Engineer: Which surface of the target does the binder cover?

Analyst: The site of interest is a patch of helices, strands and loops on an NAD-dependent epimerase/dehydratase domain-containing protein from ecological metagenomes.

Engineer: The target sequence is: MPIKEDVRRNHGTPYALQKLIGEQYVCMYATLYGVPGISLIYSNVFGTRRQTEKGAYPNVLAAFSKQKKELGRLLITGDGEQTRDFIHVYDVVDANLKAALSDVGDGSVLNISSGRQTSINAIAGFFDCPVDYIEPRPGEARHLVLDPTKARDILGWSCKISLEKGIKLYFSS

The starting binder, a 113-residue nanobody numbered sequentially along its chain, is: QVQLQESGGGLVQPGGSLRLSCAASGTTFSRNLTGWYRQAPGKERELVASIAPSGRTYYAESVEGRFTISRDNVKNTLYLQMNSLKPEDTAMYYCRDFRSGSWGQGTQVTVSS

A model of the two together, with the target as the first chain:
């Protein structure tokens, strides 16, 4: 179920709280490209291997890259059916450009996301590497997907880079 | 130890259908993440679809709505139903057991007008 911008955040677990803090931190970085009065909330951003692995919010792509290199195996917490919303950095840049050129600077808050659920199992499949399952992390959200409809309606923005294309760009870097 | 045997590939016209099968020994598909990959000439192998032990499926965006992954737990066989085939679906198709990392030998699918 995609999360809309006006849904109150759940702070009941350490992971959910860390995620919320990270979103506000990412919004601070994103204001380098935004306009006054528009706030952009990103789902899980990834780019080149260098950008993704060195980002402030390491995601499963960075973790799996390190595990493949160091262990020769990927470690999946829980059953791997948890889902996340991944968005490529080029789509994020496009959203920032559209926001900067927009005449709608009214305090809008917009999800910048793909709106698609991708399981950790599916992400592991992009790494040519065997997988193992380990104990779930306490408090890990089961499904985190953001609804990008408001960004489309207000900015004319939509995610253009498929997960598959974005992953190909990731591995090419 | 783990052995995977793909079958069901062939030549088909655009818009046609094929069903791929993968028989397994040395592993139990119902207990493992399993999936189908494809590799076109000169390109890297890419994930097409996967199915978790729970039955939850994933599809690459390029095939969603056209392909269906399924599993017969009694026969220990993985399937890929491919409908509305396009020339860009032309590739060698492989099944995979993610726990062992094992691959089958592949089955060729060719879609040409």
């Amino acid at each position: 179920m995609p999360i809309k911008e006006d849904v109150r955040r759940n702070h009941g677990t350490p992971y959910a709280l860390q995620k919320l803090i990270g979103e506000q931190y990412v919004c601070m970085y994103a204001t380098l490209y935004g306009v006054p009065g528009i706030s952009l909330i990103y789902s899980n951003v990834f780019g080149t291997r260098r950008q993704t692995e060195k980002g402030a919010y390491p995601n499963v792509l960075a973790a799996f890259s390190k595990q493949k290199k160091e262990l020769g195996r990927l470690l999946i917490t829980g059953d791997g059916e948890q889902t996340r919303d991944f968005i490529h950095v080029y789509d994020v840049v496009d959203a920032n450009l559209k926001a900067a050129l927009s005449d709608v600077g009214d305090g809008s808050v917009l999800n910048i996301s793909s709106g698609r659920q991708t399981s950790i199992n599916a992400i592991a499949g992009f790494f040519d590497c065997p997988v193992d399952y380990i104990e779930p992390r306490p408090g890990e959200a089961r499904h985190l997907v953001l609804d990008p409809t408001k960004a489309r309606d207000i900015l004319g923005w939509s995610c253009k880079i498929s997960l598959e294309k974005g992953i190909k760009l990731y591995f090419s870097s | 130890q783990v052995q995977l045997q793909e079958s069901g590939g062939g030549l088909v016209q655009p818009g046609g259908s094929l069903r791929l099968s993968c028989a397994a020994s040395g592993t139990t598909f119902s207990r493992n993440l399993t999936g189908w990959y494809r590799q076109a000439p000169g390109k890297e192998r890419e994930l097409v679809a996967s199915i978790a032990p729970s039955g939850r499926t994933y599809y690459a965006e390029s095939v969603e709505g056209r392909f269906t992954i399924s599993r017969d737990n009694v026969k220990n066989t993985l399937y890929l139903q491919m409908n509305s085939l396009k020339p860009e679906d032309t590739a060698m198709y492989y099944c995979r057991d993610f726990r062992s990392g094992s691959w089958g030998q592949g089955t060729q699918v060719t879609v040409s007008s």

Analyst: All structures here, and all verdicts on whether binding rises, falls or holds, are computed rather than measured. Each trial is compared with the parent, the best design so far.

Engineer: The first trial is S100E, in the binder's CDR3. The parent has no reliable pose, so S100 has no assignable contacts. Is the variant a stronger binder?

Analyst: No, it is predicted to bind about as well. The added negative charge brings no dependable pose.

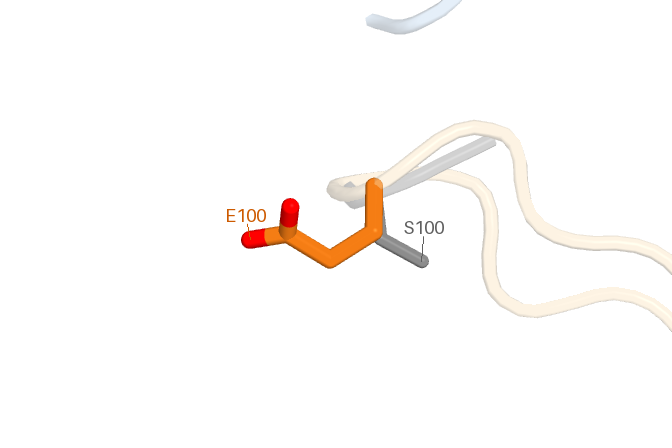
S100E, with no target residue near enough to draw; close-ups show the old side chain in gray, the new in orange and target residues in blue. Dashes in these pictures mark polar contacts in a single prediction; some don't hold up in repeat predictions, and the text doesn't count them.

Engineer: Evaluate S54D/Y59V, at two CDR2 positions also without known partners.

Analyst: Predicted affinity decreases. The pose remains uncertain, so contacts cannot explain why, and neither replacement can be singled out.

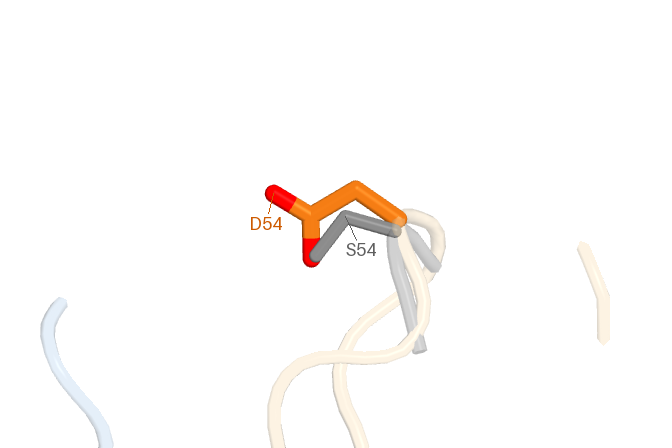
S54D, with the old binder laid onto the new pose and no target residue in range.

Engineer: Weaker or stronger: the binder with S100N, again replacing that unplaced serine?

Analyst: Neither, by prediction. A neutral amide leaves the docking unresolved.

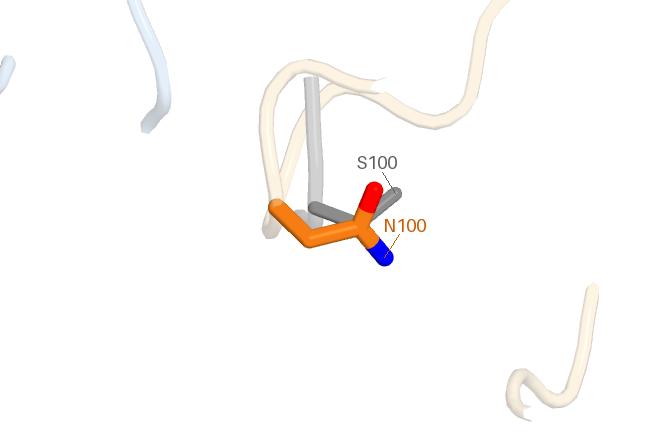
S100N, with no target residue close enough to show.

Engineer: Does S100M, at the same position, reduce the hold on the target?

Analyst: No, the modelled hold is unaffected, and still no pose settles. Acidic, polar and hydrophobic replacements fare alike, suggesting that this position is not what limits docking.

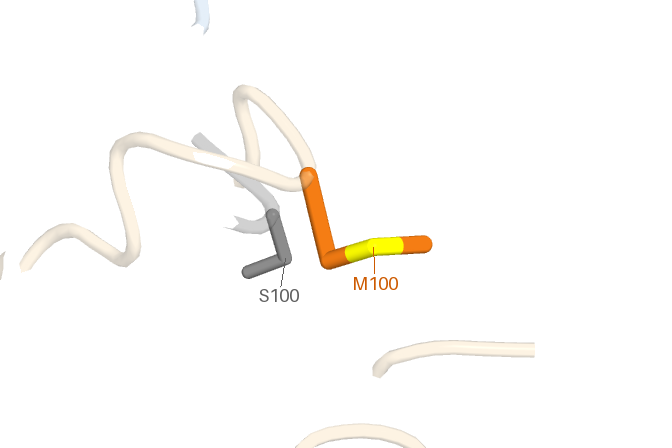
S100M, with no target residue nearby.

Engineer: Is A52G, at a CDR2 alanine with no established contacts, expected to enhance or reduce affinity?

Analyst: It is expected to enhance it greatly, and this becomes the parent. A credible pose appears, with G52 grazing target E81 and N121. Losing the methyl may give the loop room or flexibility, though such light contacts hardly explain so large a gain.

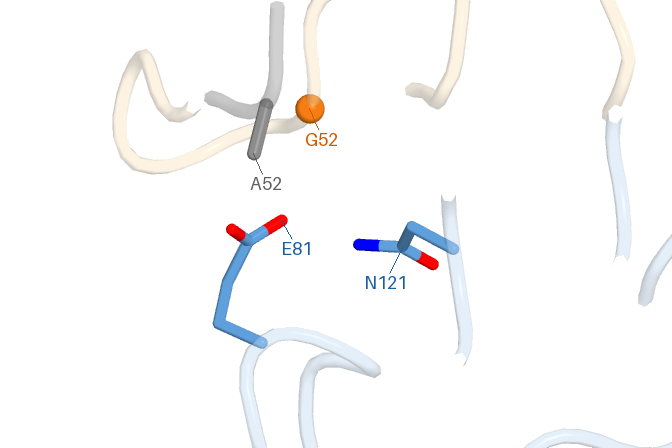
A52G beside target E81 and N121.

Engineer: In this parent, S100 brushes target P130. Is the S100I variant a stronger binder?

Analyst: No, it is predicted to be weaker. Isoleucine also just brushes P130, so the contacts do not account for the decline.

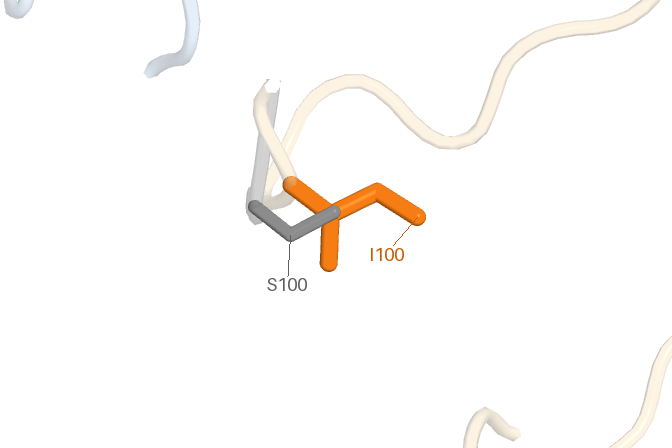
S100I, with no target residue within drawing distance.

Engineer: Evaluate Y58L. This CDR2 tyrosine rests against target A122 and F126.

Analyst: Predicted affinity decreases sharply, and the pose becomes unreliable. Leucine is hydrophobic too, but probably cannot reproduce the reach and flat face of the ring against this helix.

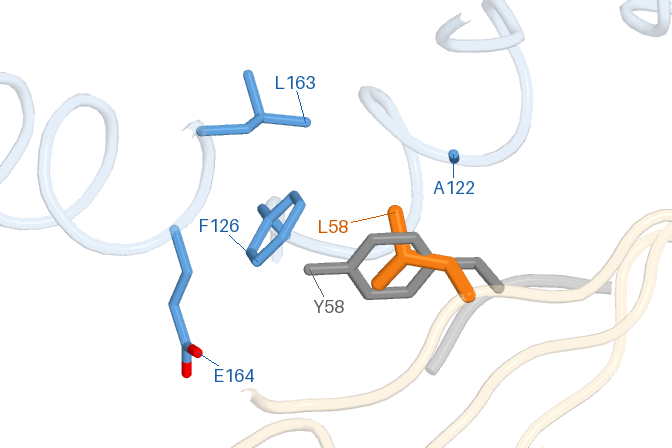
Y58L with target A122, F126, L163 and E164.

Engineer: Weaker or stronger: G52Y, replacing the glycine that skims target E81 and N121?

Analyst: Much weaker, in the prediction. The binder docks differently, with Y52 against target G78, E135 and P136 and hydrogen-bonded to the backbone of D79. The ring probably does not fit the parent's arrangement, and new contacts need not mean a better complex.

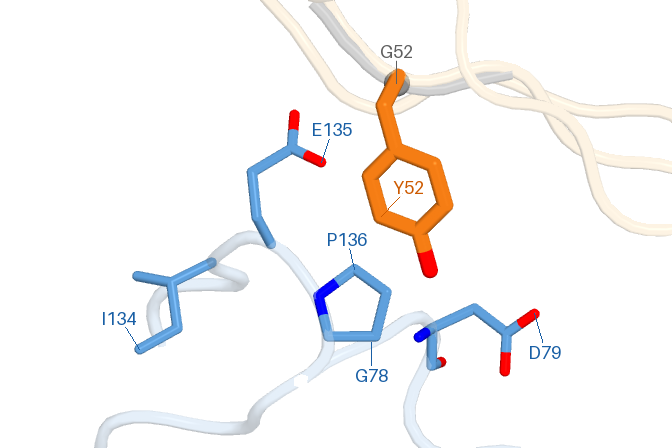
G52Y with target G78, D79, I134, E135 and P136, the old binder laid onto the new pose.

Engineer: Next is R56K/F98V. In CDR2, R56 lies against target E81 and forms a salt bridge with it. In CDR3, F98 contacts target G125 and V131, with a backbone-to-backbone hydrogen bond to V131. Does the pair reduce the hold?

Analyst: No, the modelled hold becomes firmer, and both replacements are carried forward. K56 lies against target E81 and T83 without the salt bridge, while V98 only grazes A124, G125 and C129 through V131. Binder Y58 gains packing on target L163 and a hydrogen bond to E164, which binder A60 now touches too. Binder E46 is no longer near E164's like charge, though binder R99 loses a hydrogen bond to target R73. The gain may come from this reseating, but neither replacement can take the credit alone.

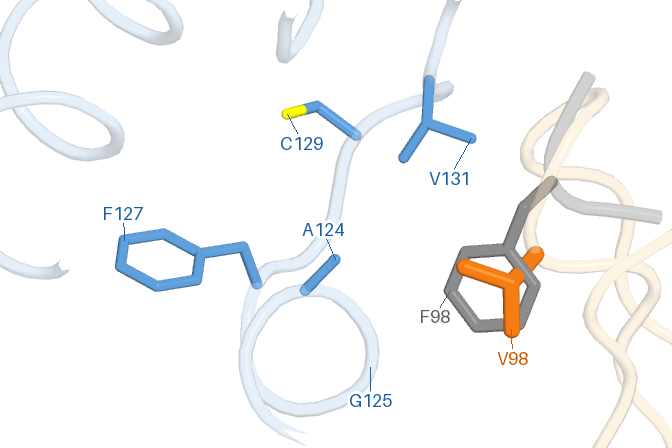
F98V with target A124, G125, F127, C129 and V131.

Engineer: Is S50R/V98A expected to enhance or reduce affinity? S50, in CDR2, lightly touches target A122, and V98 has those glancing contacts.

Analyst: It is expected to reduce it greatly, leaving no trustworthy pose. Arginine may crowd the helix, or alanine may leave a gap; the trial cannot separate them.

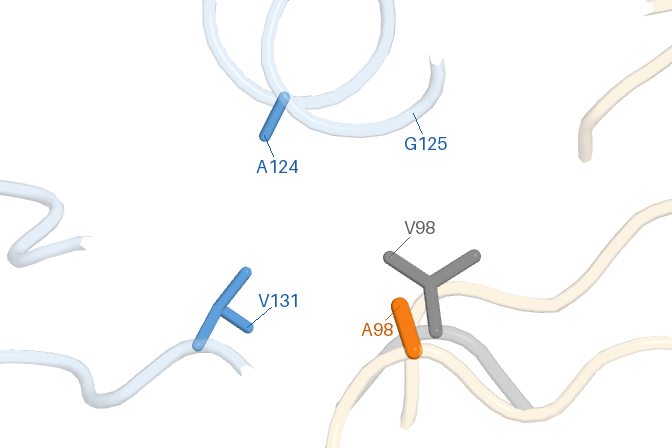
V98A with target A124, G125 and V131, the variant laid onto the earlier design's pose.

Engineer: Y58 now contacts target A122, F126 and L163 and hydrogen-bonds to E164. Is the Y58T variant a stronger binder?

Analyst: No, it is predicted to be far weaker, with no settled pose. Threonine keeps a hydroxyl, but on a much shorter side chain. Together with leucine, it suggests that the site needs tyrosine's length and ring.

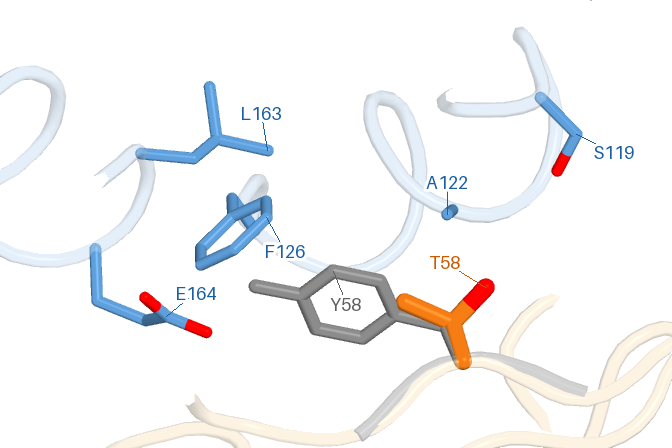
Y58T with target S119, A122, F126, L163 and E164, the variant laid onto the earlier design's pose.

Engineer: Evaluate R99W. This CDR3 arginine lies along target V131 and Y133, and its backbone hydrogen-bonds to that of V131.

Analyst: Predicted affinity decreases steeply, and the docking becomes uncertain. A broad, rigid indole may be unable to follow the strand as a flexible arginine does, and the positive charge is lost too.

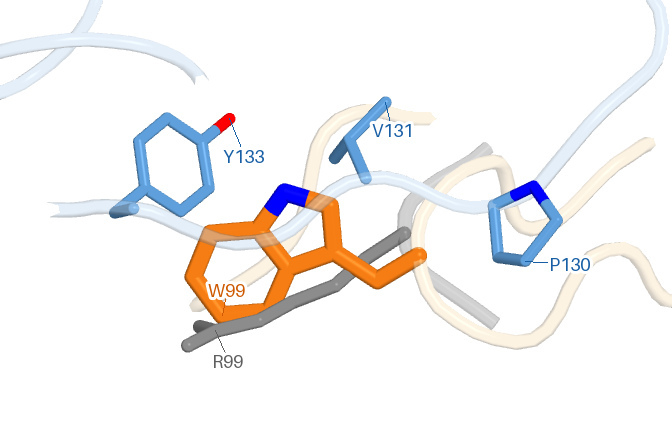
R99W with target P130, V131 and Y133, the variant laid onto the earlier design's pose.

Engineer: Weaker or stronger: V98Q, replacing the valine that grazes target A124, G125 and C129 through V131?

Analyst: Stronger, by prediction, so this is the new parent. Q98 hydrogen-bonds to the backbone of target A124, F127 and C129, packs against V131 and pairs with its backbone. Binder L33 gains contact with V131, and R99 regains its bond to target R73. Some contacts go, including a salt bridge from binder E64 to target R116. Glutamine's reach and amide seem suited to the backbone groups exposed where the helix ends.

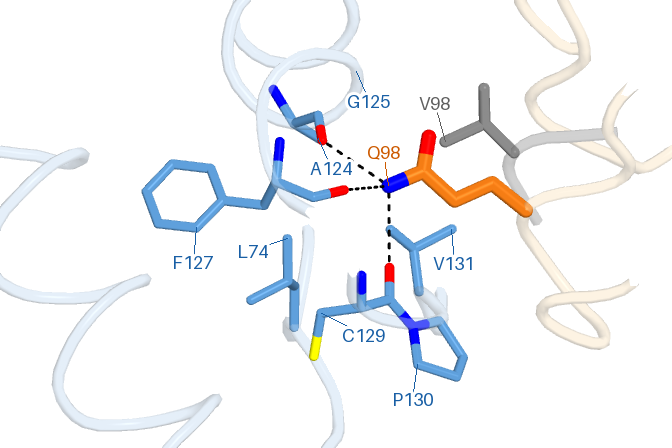
V98Q with target L74, A124, G125, F127, C129, P130 and V131.

Engineer: Does G52A/Q98M reduce the hold? G52 skims target E81 and N121, and Q98 makes the bonds just described.

Analyst: No, the modelled hold is about the same, and the parent stays. A52 touches what glycine did. M98 rests on target G125 and V131 and keeps the backbone pairing, but the other hydrogen bonds go, as does binder L33's contact with V131. Packing may substitute for those bonds, and glycine is evidently not essential in this setting, although the two replacements could offset each other.

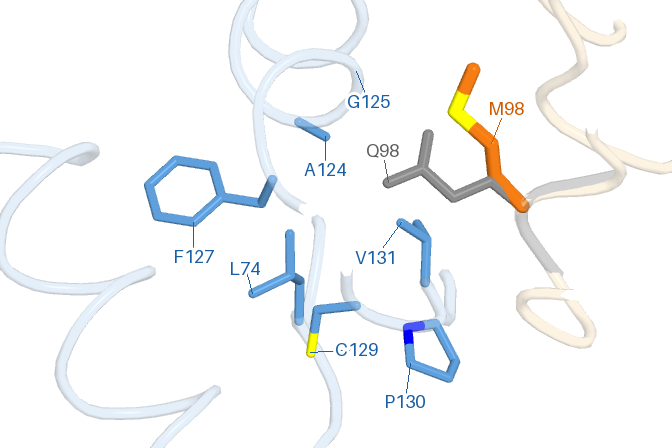
Q98M with target L74, A124, G125, F127, C129, P130 and V131.

Engineer: Is Q98H, replacing that same hydrogen-bonding glutamine, expected to enhance or reduce affinity?

Analyst: It is expected to reduce it. H98 makes much the same contacts as methionine. Binder R96 loses its bond to the backbone of target F127, while binder E61 gains one to target S162. Since methionine also lacks glutamine's extra bonds, the ring's rigid shape may be the trouble.

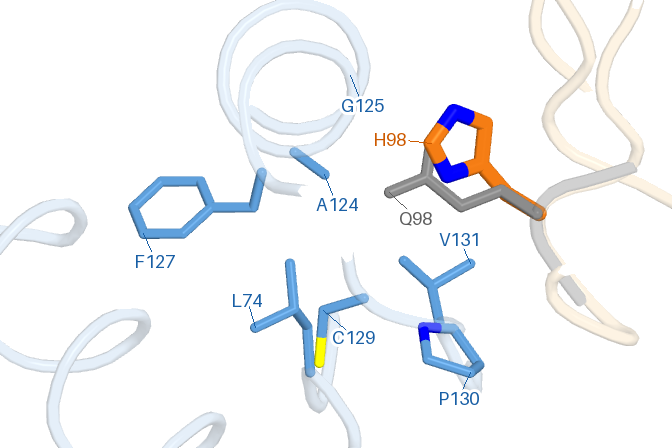
Q98H with target L74, A124, G125, F127, C129, P130 and V131.

Engineer: L33, in CDR1, sits against target N121 and V131. Is the L33F variant a stronger binder?

Analyst: No, it is predicted to be weaker. F33 contacts N121 and A122, leaving V131. Binder P53 and S54 engage target E81, but binder L47, P53 and K56 lose their packing on target G125, Y133 and E81, respectively. The larger ring seems to shift the binder out of its fit.

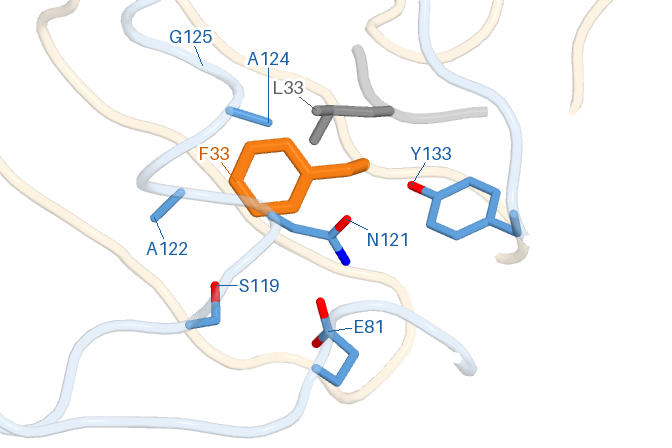
L33F with target E81, S119, N121, A122, A124, G125 and Y133.

Engineer: Evaluate L33I/R96V. L33 touches target N121 and V131, while R96, in CDR3, forms a salt bridge with target D128 and a hydrogen bond to the backbone of F127.

Analyst: Predicted affinity decreases greatly, and no dependable pose remains. Valine can make neither polar interaction, but isoleucine's different branching may also contribute.

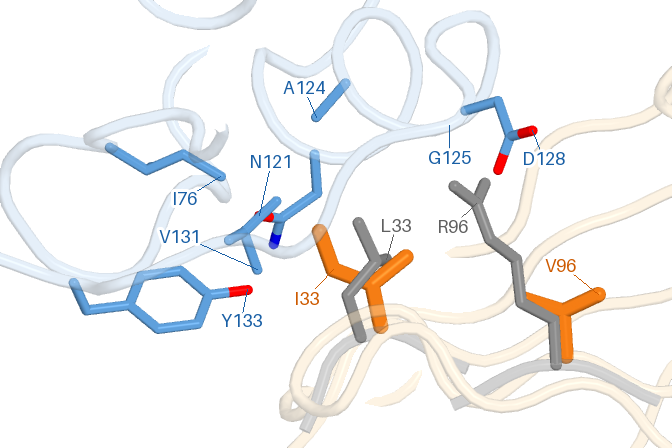
L33I/R96V with target I76, N121, A124, G125, D128, V131 and Y133.

Engineer: Weaker or stronger: G52L/Y58L? G52 grazes target E81 and N121, and Y58 contacts target A122, F126, L163 and E164.

Analyst: Far weaker, as modelled, and without a reliable pose. Y58L alone is very damaging in an earlier parent, so this says little about leucine at 52.

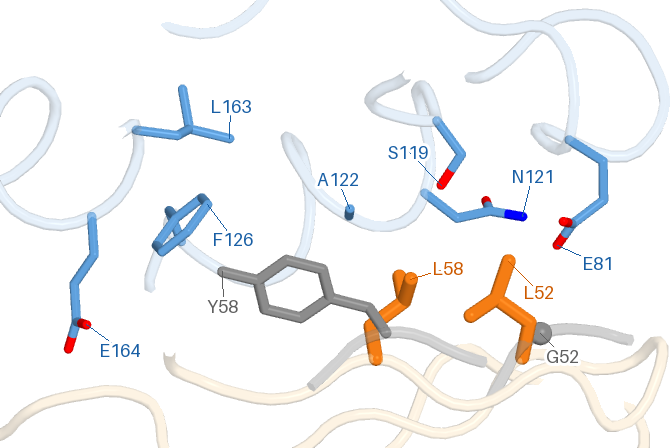
G52L/Y58L with target E81, S119, N121, A122, F126, L163 and E164.

Engineer: Which design is best overall?

Analyst: The one carrying A52G/R56K/F98Q, which has a confidently modelled interface and is predicted to bind far better than the start.

Its sequence is: QVQLQESGGGLVQPGGSLRLSCAASGTTFSRNLTGWYRQAPGKERELVASIGPSGKTYYAESVEGRFTISRDNVKNTLYLQMNSLKPEDTAMYYCRDQRSGSWGQGTQVTVSS

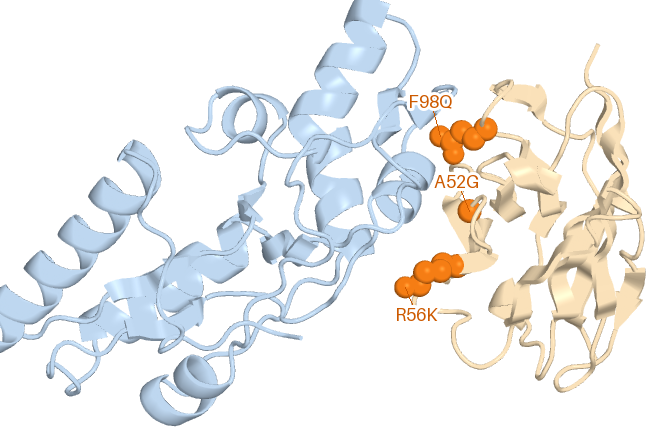
The final complex, with the target pale blue, the binder pale orange and side chains that differ from the start as orange spheres.

Engineer: What does this target want from a binder?

Analyst: The predictions favor tyrosine at binder position 58, covering target A122, F126 and L163 and bonding to E164. At 98 they favor a long, flexible side chain, either glutamine bonding to the target backbone or possibly methionine. Position 52 does best small, and leucine at 33 fits against target N121 and V131.

They also favor keeping binder R99 and R96, the latter paired with target D128, though R96 is never replaced alone. Binder K56 rests on target E81, and framework residues Y37, L47 and A60 add contacts whose importance is untested.

The replacements to avoid, by prediction, are shorter side chains at 58 and the rings tried at 33, 52 and 99, along with histidine at 98. Nothing tried at 100 helps.